The target is a bacterial ABM domain-containing protein. Its site is mostly β-sheet, with a hydrophobic face, charged side chains nearby, and backbone edges available for strand pairing.

Target sequence: MMAVIFEVTLKSEGKEAYFDIATELKNLLVKQAGFISIERFVNVSDPDRYVSLSFWDNKESVLGWRDQFEHKRAQALGKAELFVDFRLRVANVIRDYGMSNMKASNEV

The starting design is a 63-residue minibinder with three strands and a helix: SDDEIEIPVYLLEKDGKYYVLVAVFVEDSDGEVNVYFPLAEYDKDASEEEIAAIIEAMLSEFQ

The two are predicted to dock like this:
């Protein structure tokens, strides 16, 4: 299982435009093969800073979607300068522990 | 043994709830990035001391 961690700091005047783009992308995202889920959080101390966490079946699914997402983001950056900063991380999930899957722990 | 480790800590809000996320990123010698990222809800009125205790508890699980 792959995790994608996307951090973004938005310009205040770019928030509405960013969320319009993000809504459009989410409508495409839920149809992508290998997509599992996404959640978005706002930073407690900085209301212009967001963290998105998404989960994917495998690396190939992430790479296919990433090309589409990078194109949309590059277009937004070129037109409106919506971002102050961003960072994207793609990583393998090494622990998936909860009440429903307590046997999935790899702690030995 | 040349693994690179990065541990960003996030204080996050969603739908009126507050979360601490400790993300342990480990890049191994083959260039593969692995993550363990415990997420815990905390009280809106939690002290800095209480939040620090949650973070320390999460970090101690990486031993």
């Amino acid at each position: 299982m792959m995790a994608v961690i996307f951090e973004v700091t938005l310009k205040s005047e770019g928030k509405e435009a960013y969320f319009d783009i993000a809504t459009e992308l989410k409508n495409l995202l839920v149809k992508q093969a290998g997509f599992i889920s996404i959640e978005r959080f706002v930073n407690v101390s900085d209301p212009d800073r967001y963290v998105s966490l998404s989960f994917w079946d495998n690396k190939e699914s992430v790479l296919g979607w990433r090309d589409q997402f990078e194109h949309k983001r590059a277009q937004a950056l070129g037109k409106a300068e919506l971002f102050v900063d961003f960072r994207l991380r793609v990583a393998n999930v090494i622990r998936d522990y909860g009440m429903s899957n307590m046997k999935a722990s790899n702690e030995v | 043994s040349d693994d690179e480790i990065e541990i960003p800590v996030y204080l996050l809000e969603k739908d009126g709830k507050y979360y601490v996320l400790v993300a342990v990123f480990v890049e191994d010698s083959d260039g593969e990035v692995n993550v363990y990222f415990p997420l815990a809800e905390y009280d809106k009125d939690a002290s800095e001391e209480e939040i620090a205790a949650i973070i320390e508890a999460m970090l101690s699980e990486f031993q």

None of these binders has been made or assayed; structures and outcomes alike are computed. Initially, binder strand 1 pairs with target Val42 and Val44, strand 3 pairs with target Asn92 and Ile94, and strand 2 contributes side-chain packing.

## Step 1: Aliphatic contacts

In p.Leu12Phe/p.Val33Thr/p.Val35Met, the original leucine rests on target Phe41 and Val51, and both valines on target Ala91. The variant ranks far worse and cannot be placed reliably on the target. Crowding or lost hydrophobic contact could be responsible, but the edits cannot be separated.

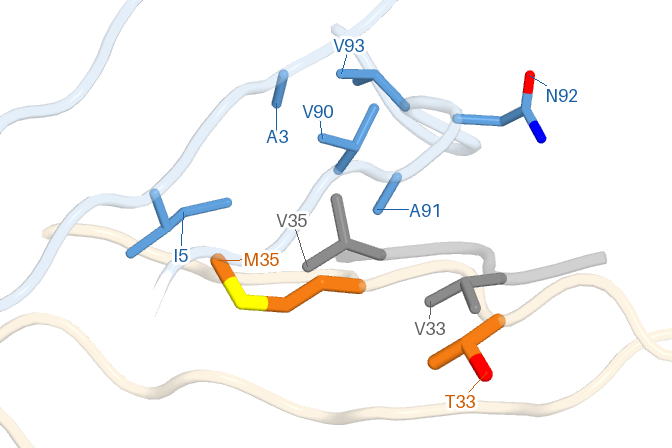
Edits p.Val35Met/p.Val33Thr overlaid on the earlier pose near target Ala91 and Val93, with old side chains gray, new ones orange and target residues blue. In every panel, a dashed line is a polar contact in that particular model; only those that persist from model to model count as bonds in the text.

## Step 2: Positions 8, 34 and 37

Before p.Pro8Val/p.Asn34His/p.Phe37Leu, the proline grazes target Arg89, the asparagine meets target Ile94, and the phenylalanine covers target Ala3, Phe55 and Val93. The combination is predicted to be beneficial and is carried forward. Binder His34 adds packing against target Asn92, while Leu37 retains only target Phe55. Other contacts disappear too, so the gain has no clear explanation.

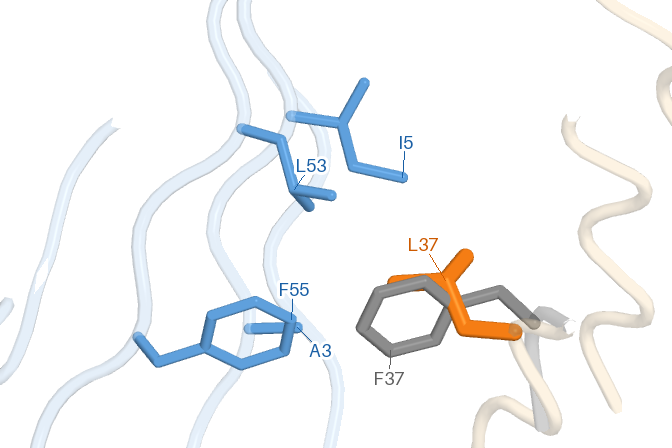
Edit p.Phe37Leu near target Ala3 and Phe55, with the old binder overlaid on the new pose.

## Step 3: Across the strands

Edits p.Glu6Asp/p.Glu13Met/p.Phe25Tyr/p.Val33Tyr alter a salt bridge to target Arg89 and packing on target Val42, Ile5 and Ala91. They are predicted to be neutral and are dropped. The shorter Asp6 loses the bridge, whereas binder positions 13 and 33 keep their backbone pairing, which needs no particular side chain.

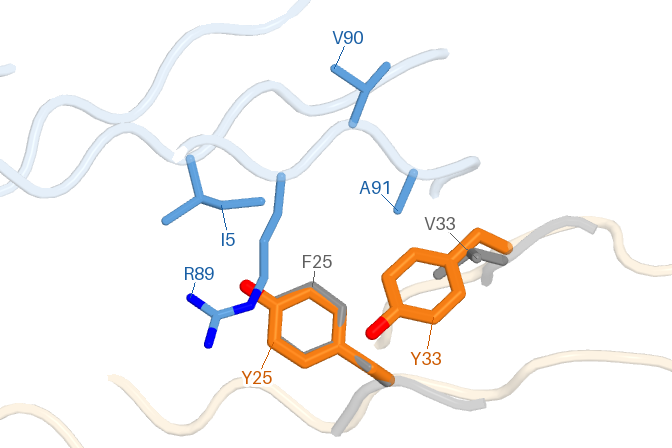
Edits p.Val33Tyr/p.Phe25Tyr beside target Ile5, Arg89 and Ala91.

## Step 4: Two acids and a ring

With p.Asp3Lys/p.Tyr10Ile/p.Glu32Arg, the main contact at stake is the tyrosine's, against target Glu7 and Val51; the acids touch little or nothing. The ranking is essentially unchanged, and nothing is kept. Binder Ile10 hardly reaches the target, though new contacts elsewhere may compensate.

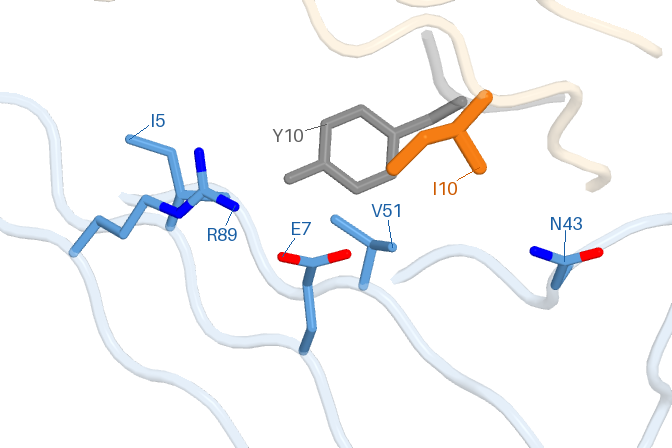
Edit p.Tyr10Ile near target Glu7, Asn43 and Val51.

## Step 5: An indole and two lysines

Next, p.Tyr10Trp/p.Glu13Lys/p.Leu39Lys replaces that same tyrosine, a glutamate paired with target Val42, and a leucine without a steady partner. This ranks better and becomes the best design so far. In a shifted pose, binder Trp10 keeps the hydrogen bond to target Glu7 and adds packing on target Ile5. Binder Lys39 forms a salt bridge with target Glu39 and lies against target Phe41. The broader ring and the charge pair may both help.

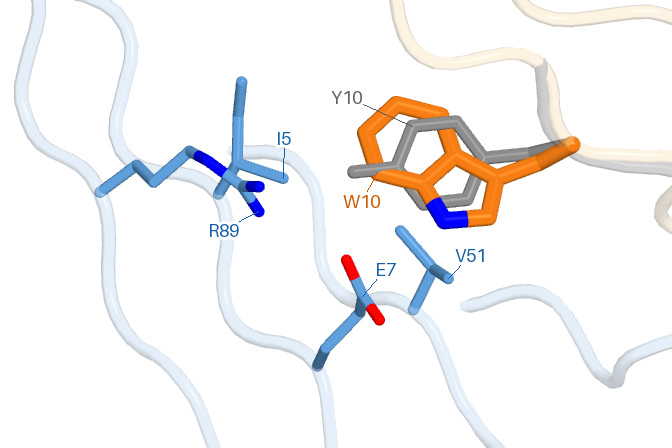
Edit p.Tyr10Trp among target Ile5, Glu7 and Val51.

## Step 6: Redistributing bulk

Edits p.Trp10Val/p.Lys14Arg/p.Val33Trp change the new indole, a lysine bridging to target Glu39, and the valine on target Ala91. They are predicted to diminish binding. Binder positions 14 and 33 keep their partners, but Val10 has no steady contact, making the missing ring a likely cause.

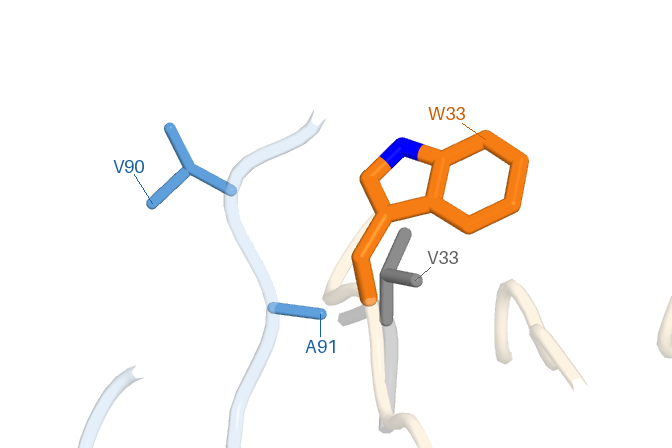
Edit p.Val33Trp beside target Val90 and Ala91.

## Step 7: Positions 13, 34 and 54

In p.Lys13Leu/p.His34Tyr/p.Ile54Lys, the outgoing lysine contacts target Val42, the histidine target Asn92 and Ile94, and the isoleucine nothing steadily. The variant ranks about the same and is set aside. Both strand replacements keep their predecessors' contacts, suggesting tolerant positions.

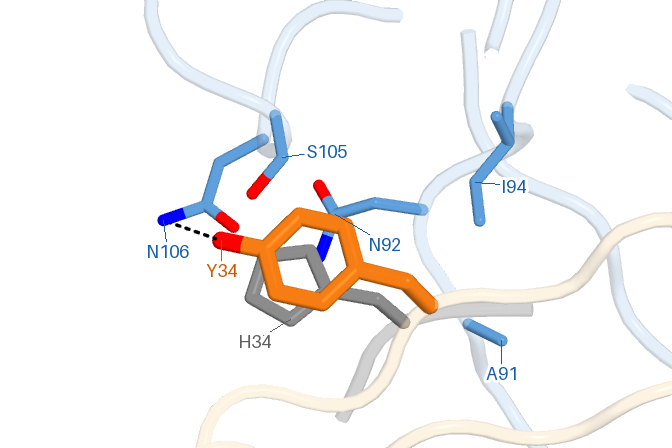
Edit p.His34Tyr near target Asn92 and Ile94.

## Step 8: Positions 3, 32 and 34

The histidine edit recurs in p.Asp3Tyr/p.Glu32Asp/p.His34Tyr, with changes to an unengaged aspartate and a glutamate brushing target Lys59. The predicted effect is neutral, so the best design so far stands. Binder Tyr34 again packs as histidine does, and neither other replacement holds a target contact.

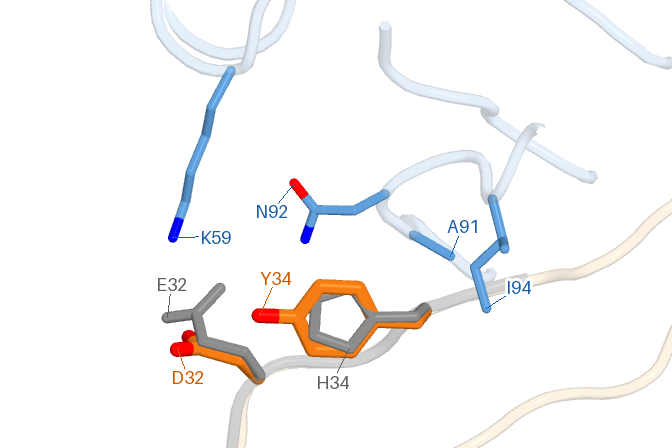
Edits p.His34Tyr/p.Glu32Asp with target Lys59, Asn92 and Ile94.

## Step 9: Three leucines

Edits p.Leu12Arg/p.Leu21Tyr/p.Leu37Phe act on the hydrophobic face, where the leucines between them touch target Ile5, Phe41, Val51, Leu53 and Phe55. The set is predicted to be strongly deleterious, and no dependable complex emerges. Burying a charge at binder position 12 is a plausible cost, as is crowding by two added rings.

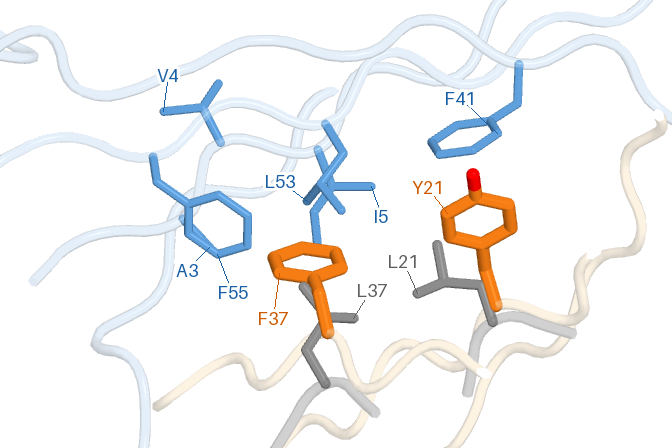
Edits p.Leu37Phe/p.Leu21Tyr overlaid on the earlier pose near target Leu53 and Phe55.

## Step 10: Strand 2 aromatics

Before p.Leu11Val/p.Tyr19Arg/p.Phe25Asp/p.Gln63Ala, the leucine pairs with target Val44, the tyrosine meets target Phe41, and the phenylalanine covers target Ile5, Arg89 and Ala91; the glutamine has no steady partner. This variant ranks far worse, with its binding mode uncertain. Exchanging two packing rings for charges probably suits the nonpolar surface poorly.

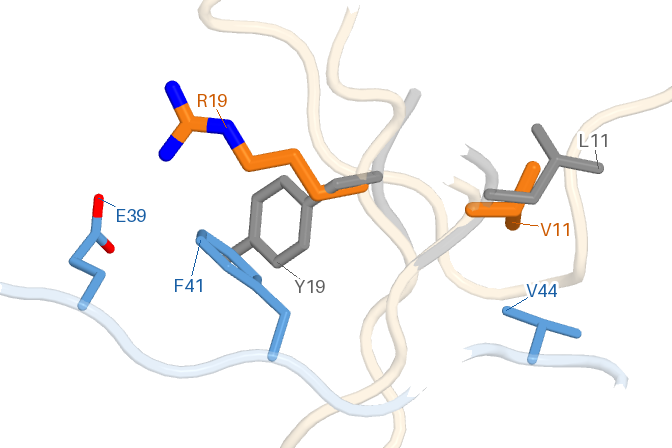
Edits p.Leu11Val/p.Tyr19Arg overlaid on the earlier pose near target Phe41 and Val44.

## Step 11: Sheet and helix

Of the residues replaced in p.Val20Ile/p.His34Arg/p.Pro38Ala/p.Glu61Leu, only the histidine has steady contacts, with target Asn92 and Ile94. The edits are predicted to boost binding and are all kept. Binder Leu37 gives up some packing but gains backbone hydrogen bonds to target Arg95 and Tyr97, and binder Leu61 settles against that tyrosine. Removing proline may let strand 3 pair further, though no variant isolates this edit.

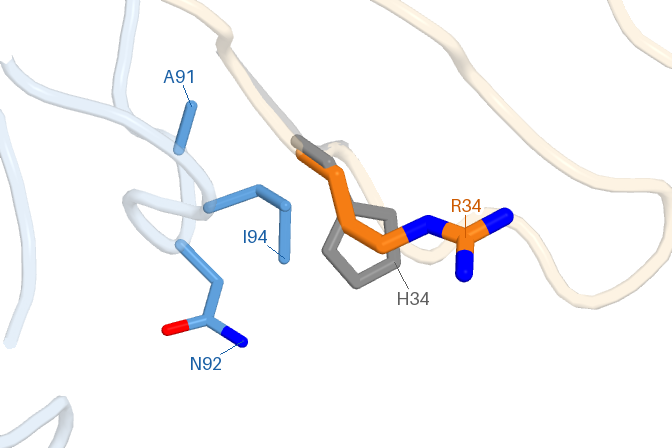
Edit p.His34Arg near target Asn92 and Ile94, with the old binder overlaid on the new pose.

## Step 12: Rings along strand 1

Edits p.Trp10Phe/p.Leu12Phe/p.Lys14Tyr replace the hydrogen-bond donor to target Glu7, the leucine on target Phe41 and Val51, and a lysine bridging to target Glu39. The ranking is far worse, and the binder's placement is unreliable. The new side chains cannot reproduce that hydrogen bond or salt bridge, and Phe12, shared with step 1, may be too bulky.

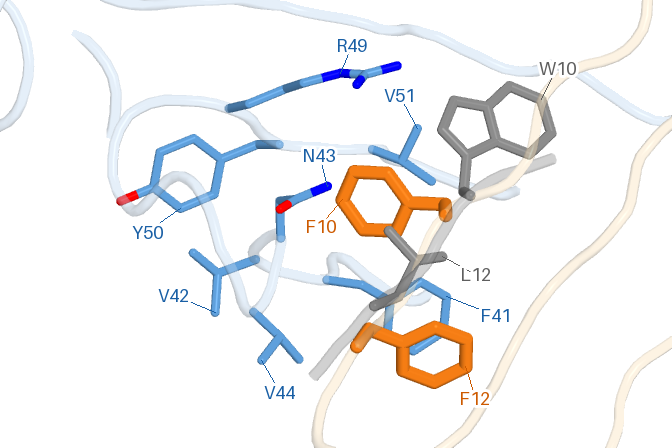
Edits p.Trp10Phe/p.Leu12Phe near target Phe41 and Val51.

## Step 13: Positions 12, 17, 34 and 40

In p.Leu12Asn/p.Lys17Gln/p.Arg34Val/p.Ala40Ile, that leucine changes alongside an unengaged lysine, the arginine on target Ile94 and the alanine on target Met99. Predicted binding diminishes sharply. Binder Asn12 hydrogen-bonds to the backbone of target Asn43 but leaves target Val51. Binder Ile40 loses its contact, and Leu37 no longer pairs with target Arg95 and Tyr97, so both edges may contribute.

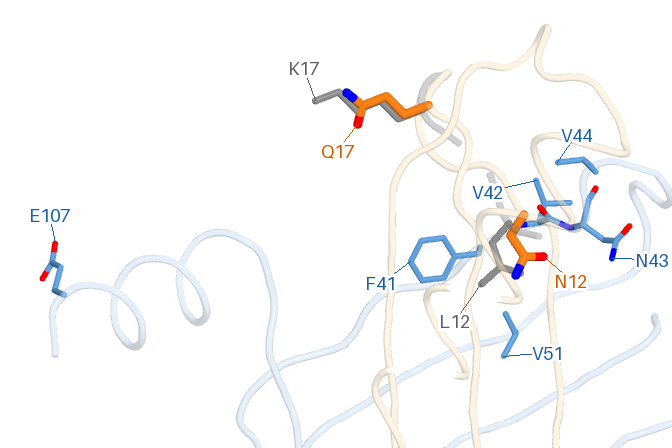
Edits p.Leu12Asn/p.Lys17Gln with target Phe41, Asn43 and Val51.

## Step 14: Positions 25, 34 and 38

Edits p.Phe25Gln/p.Arg34Ser/p.Ala38Ile replace the ring over target Ile5, Arg89 and Ala91, the arginine on target Ile94, and an alanine skimming target Tyr97. They are predicted to be highly deleterious. Little contact survives at these positions, and binder Leu37 again loses its backbone pairing. Reduced packing and a shorter paired edge probably both matter.

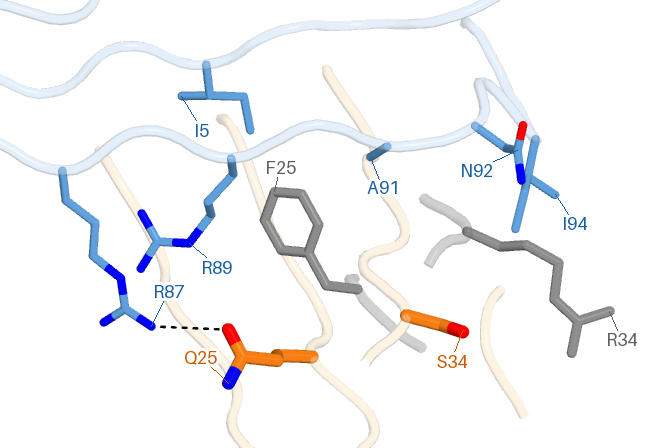
Edits p.Phe25Gln/p.Arg34Ser near target Ile5, Arg89 and Ile94.

## Step 15: Positions 17, 19, 34 and 39

Ahead of p.Lys17Tyr/p.Tyr19Ile/p.Arg34Tyr/p.Lys39Phe, binder Lys17 is unengaged, Tyr19 and Arg34 touch target Phe41 and Ile94 respectively, and Lys39 bridges to target Glu39 while pairing with target Tyr97 and Met99. The result ranks worse. Binder Phe39 reaches target Leu53 but forfeits the salt bridge and the pairing with target Met99. That trade is the likeliest cost, since positions 19 and 34 keep their partners.

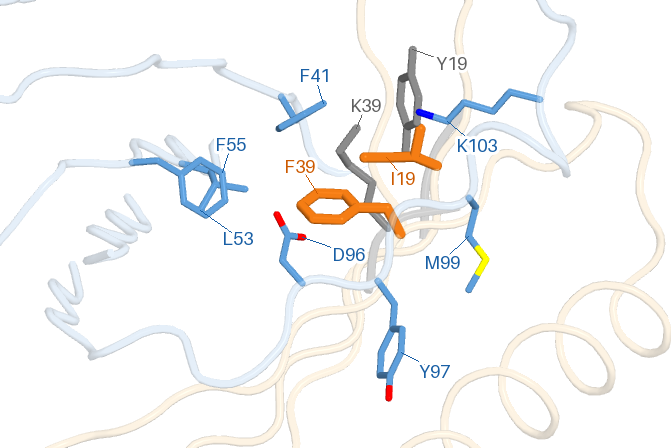
Edits p.Lys39Phe/p.Tyr19Ile among target Phe41, Leu53, Tyr97 and Met99.

## Step 16: Positions 8, 18, 43 and 62

For p.Val8Ile/p.Tyr18Glu/p.Asp43Thr/p.Phe62Trp, the old valine grazes target Arg89, the tyrosine meets target Val44, the aspartate is unengaged, and the phenylalanine rests on target Tyr97. The set is predicted to be deleterious. Binder Trp62 packs against target Arg95 instead, and binder Glu6 loses its bridge to target Arg87. These changes may outweigh Ile8's fuller contact with target Arg89.

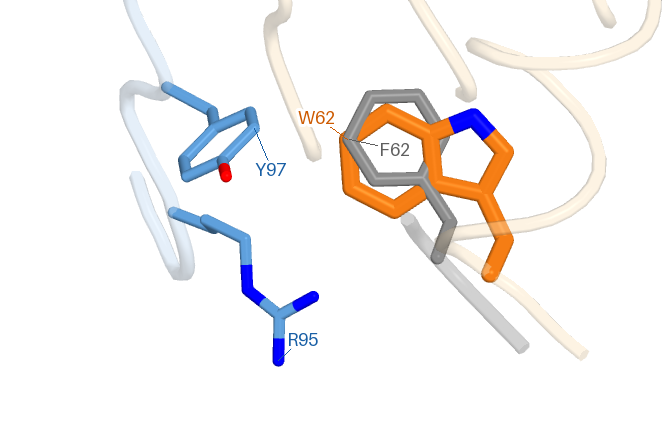
Edit p.Phe62Trp beside target Arg95 and Tyr97.

## What the target wants

The overall best design combines steps 2, 5 and 11, ranks far better than the start, and has a confidently predicted interface: SDDEIEIVVWLLKKDGKYYILVAVFVEDSDGEVRVYLAKAEYDKDASEEEIAAIIEAMLSLFQ

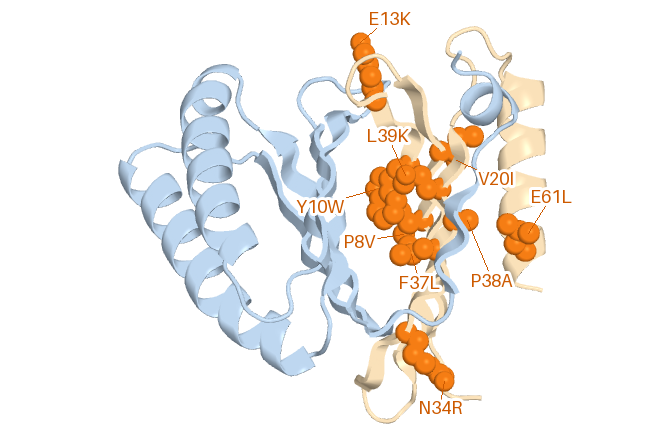
The final complex, with the target pale blue, the binder pale orange and side chains that differ from the start as orange spheres.

The predictions favor backbone pairing along both edges: binder positions 11 and 13 with target Val44 and Val42, and binder positions 33, 35, 37 and 39 along target Asn92 to Met99. The longer pairing appears with alanine in place of proline at binder position 38.

Between the edges, they favor binder Trp10 against target Ile5, Glu7 and Val51, Leu12 and Tyr19 on target Phe41, and Phe25 over target Ile5 and Ala91. Binder Lys14 and Lys39 complement target Glu39, while hydrophobic Leu61 and Phe62 cover target Tyr97. Binder positions 13, 33 and 34 appear to accept several side chains.

Although the evidence comes from combined edits, the predictions argue against aromatic or polar residues at binder position 12, nonaromatic polar residues at 25, and changes that remove the bridges to target Glu39 or shorten the strand pairing.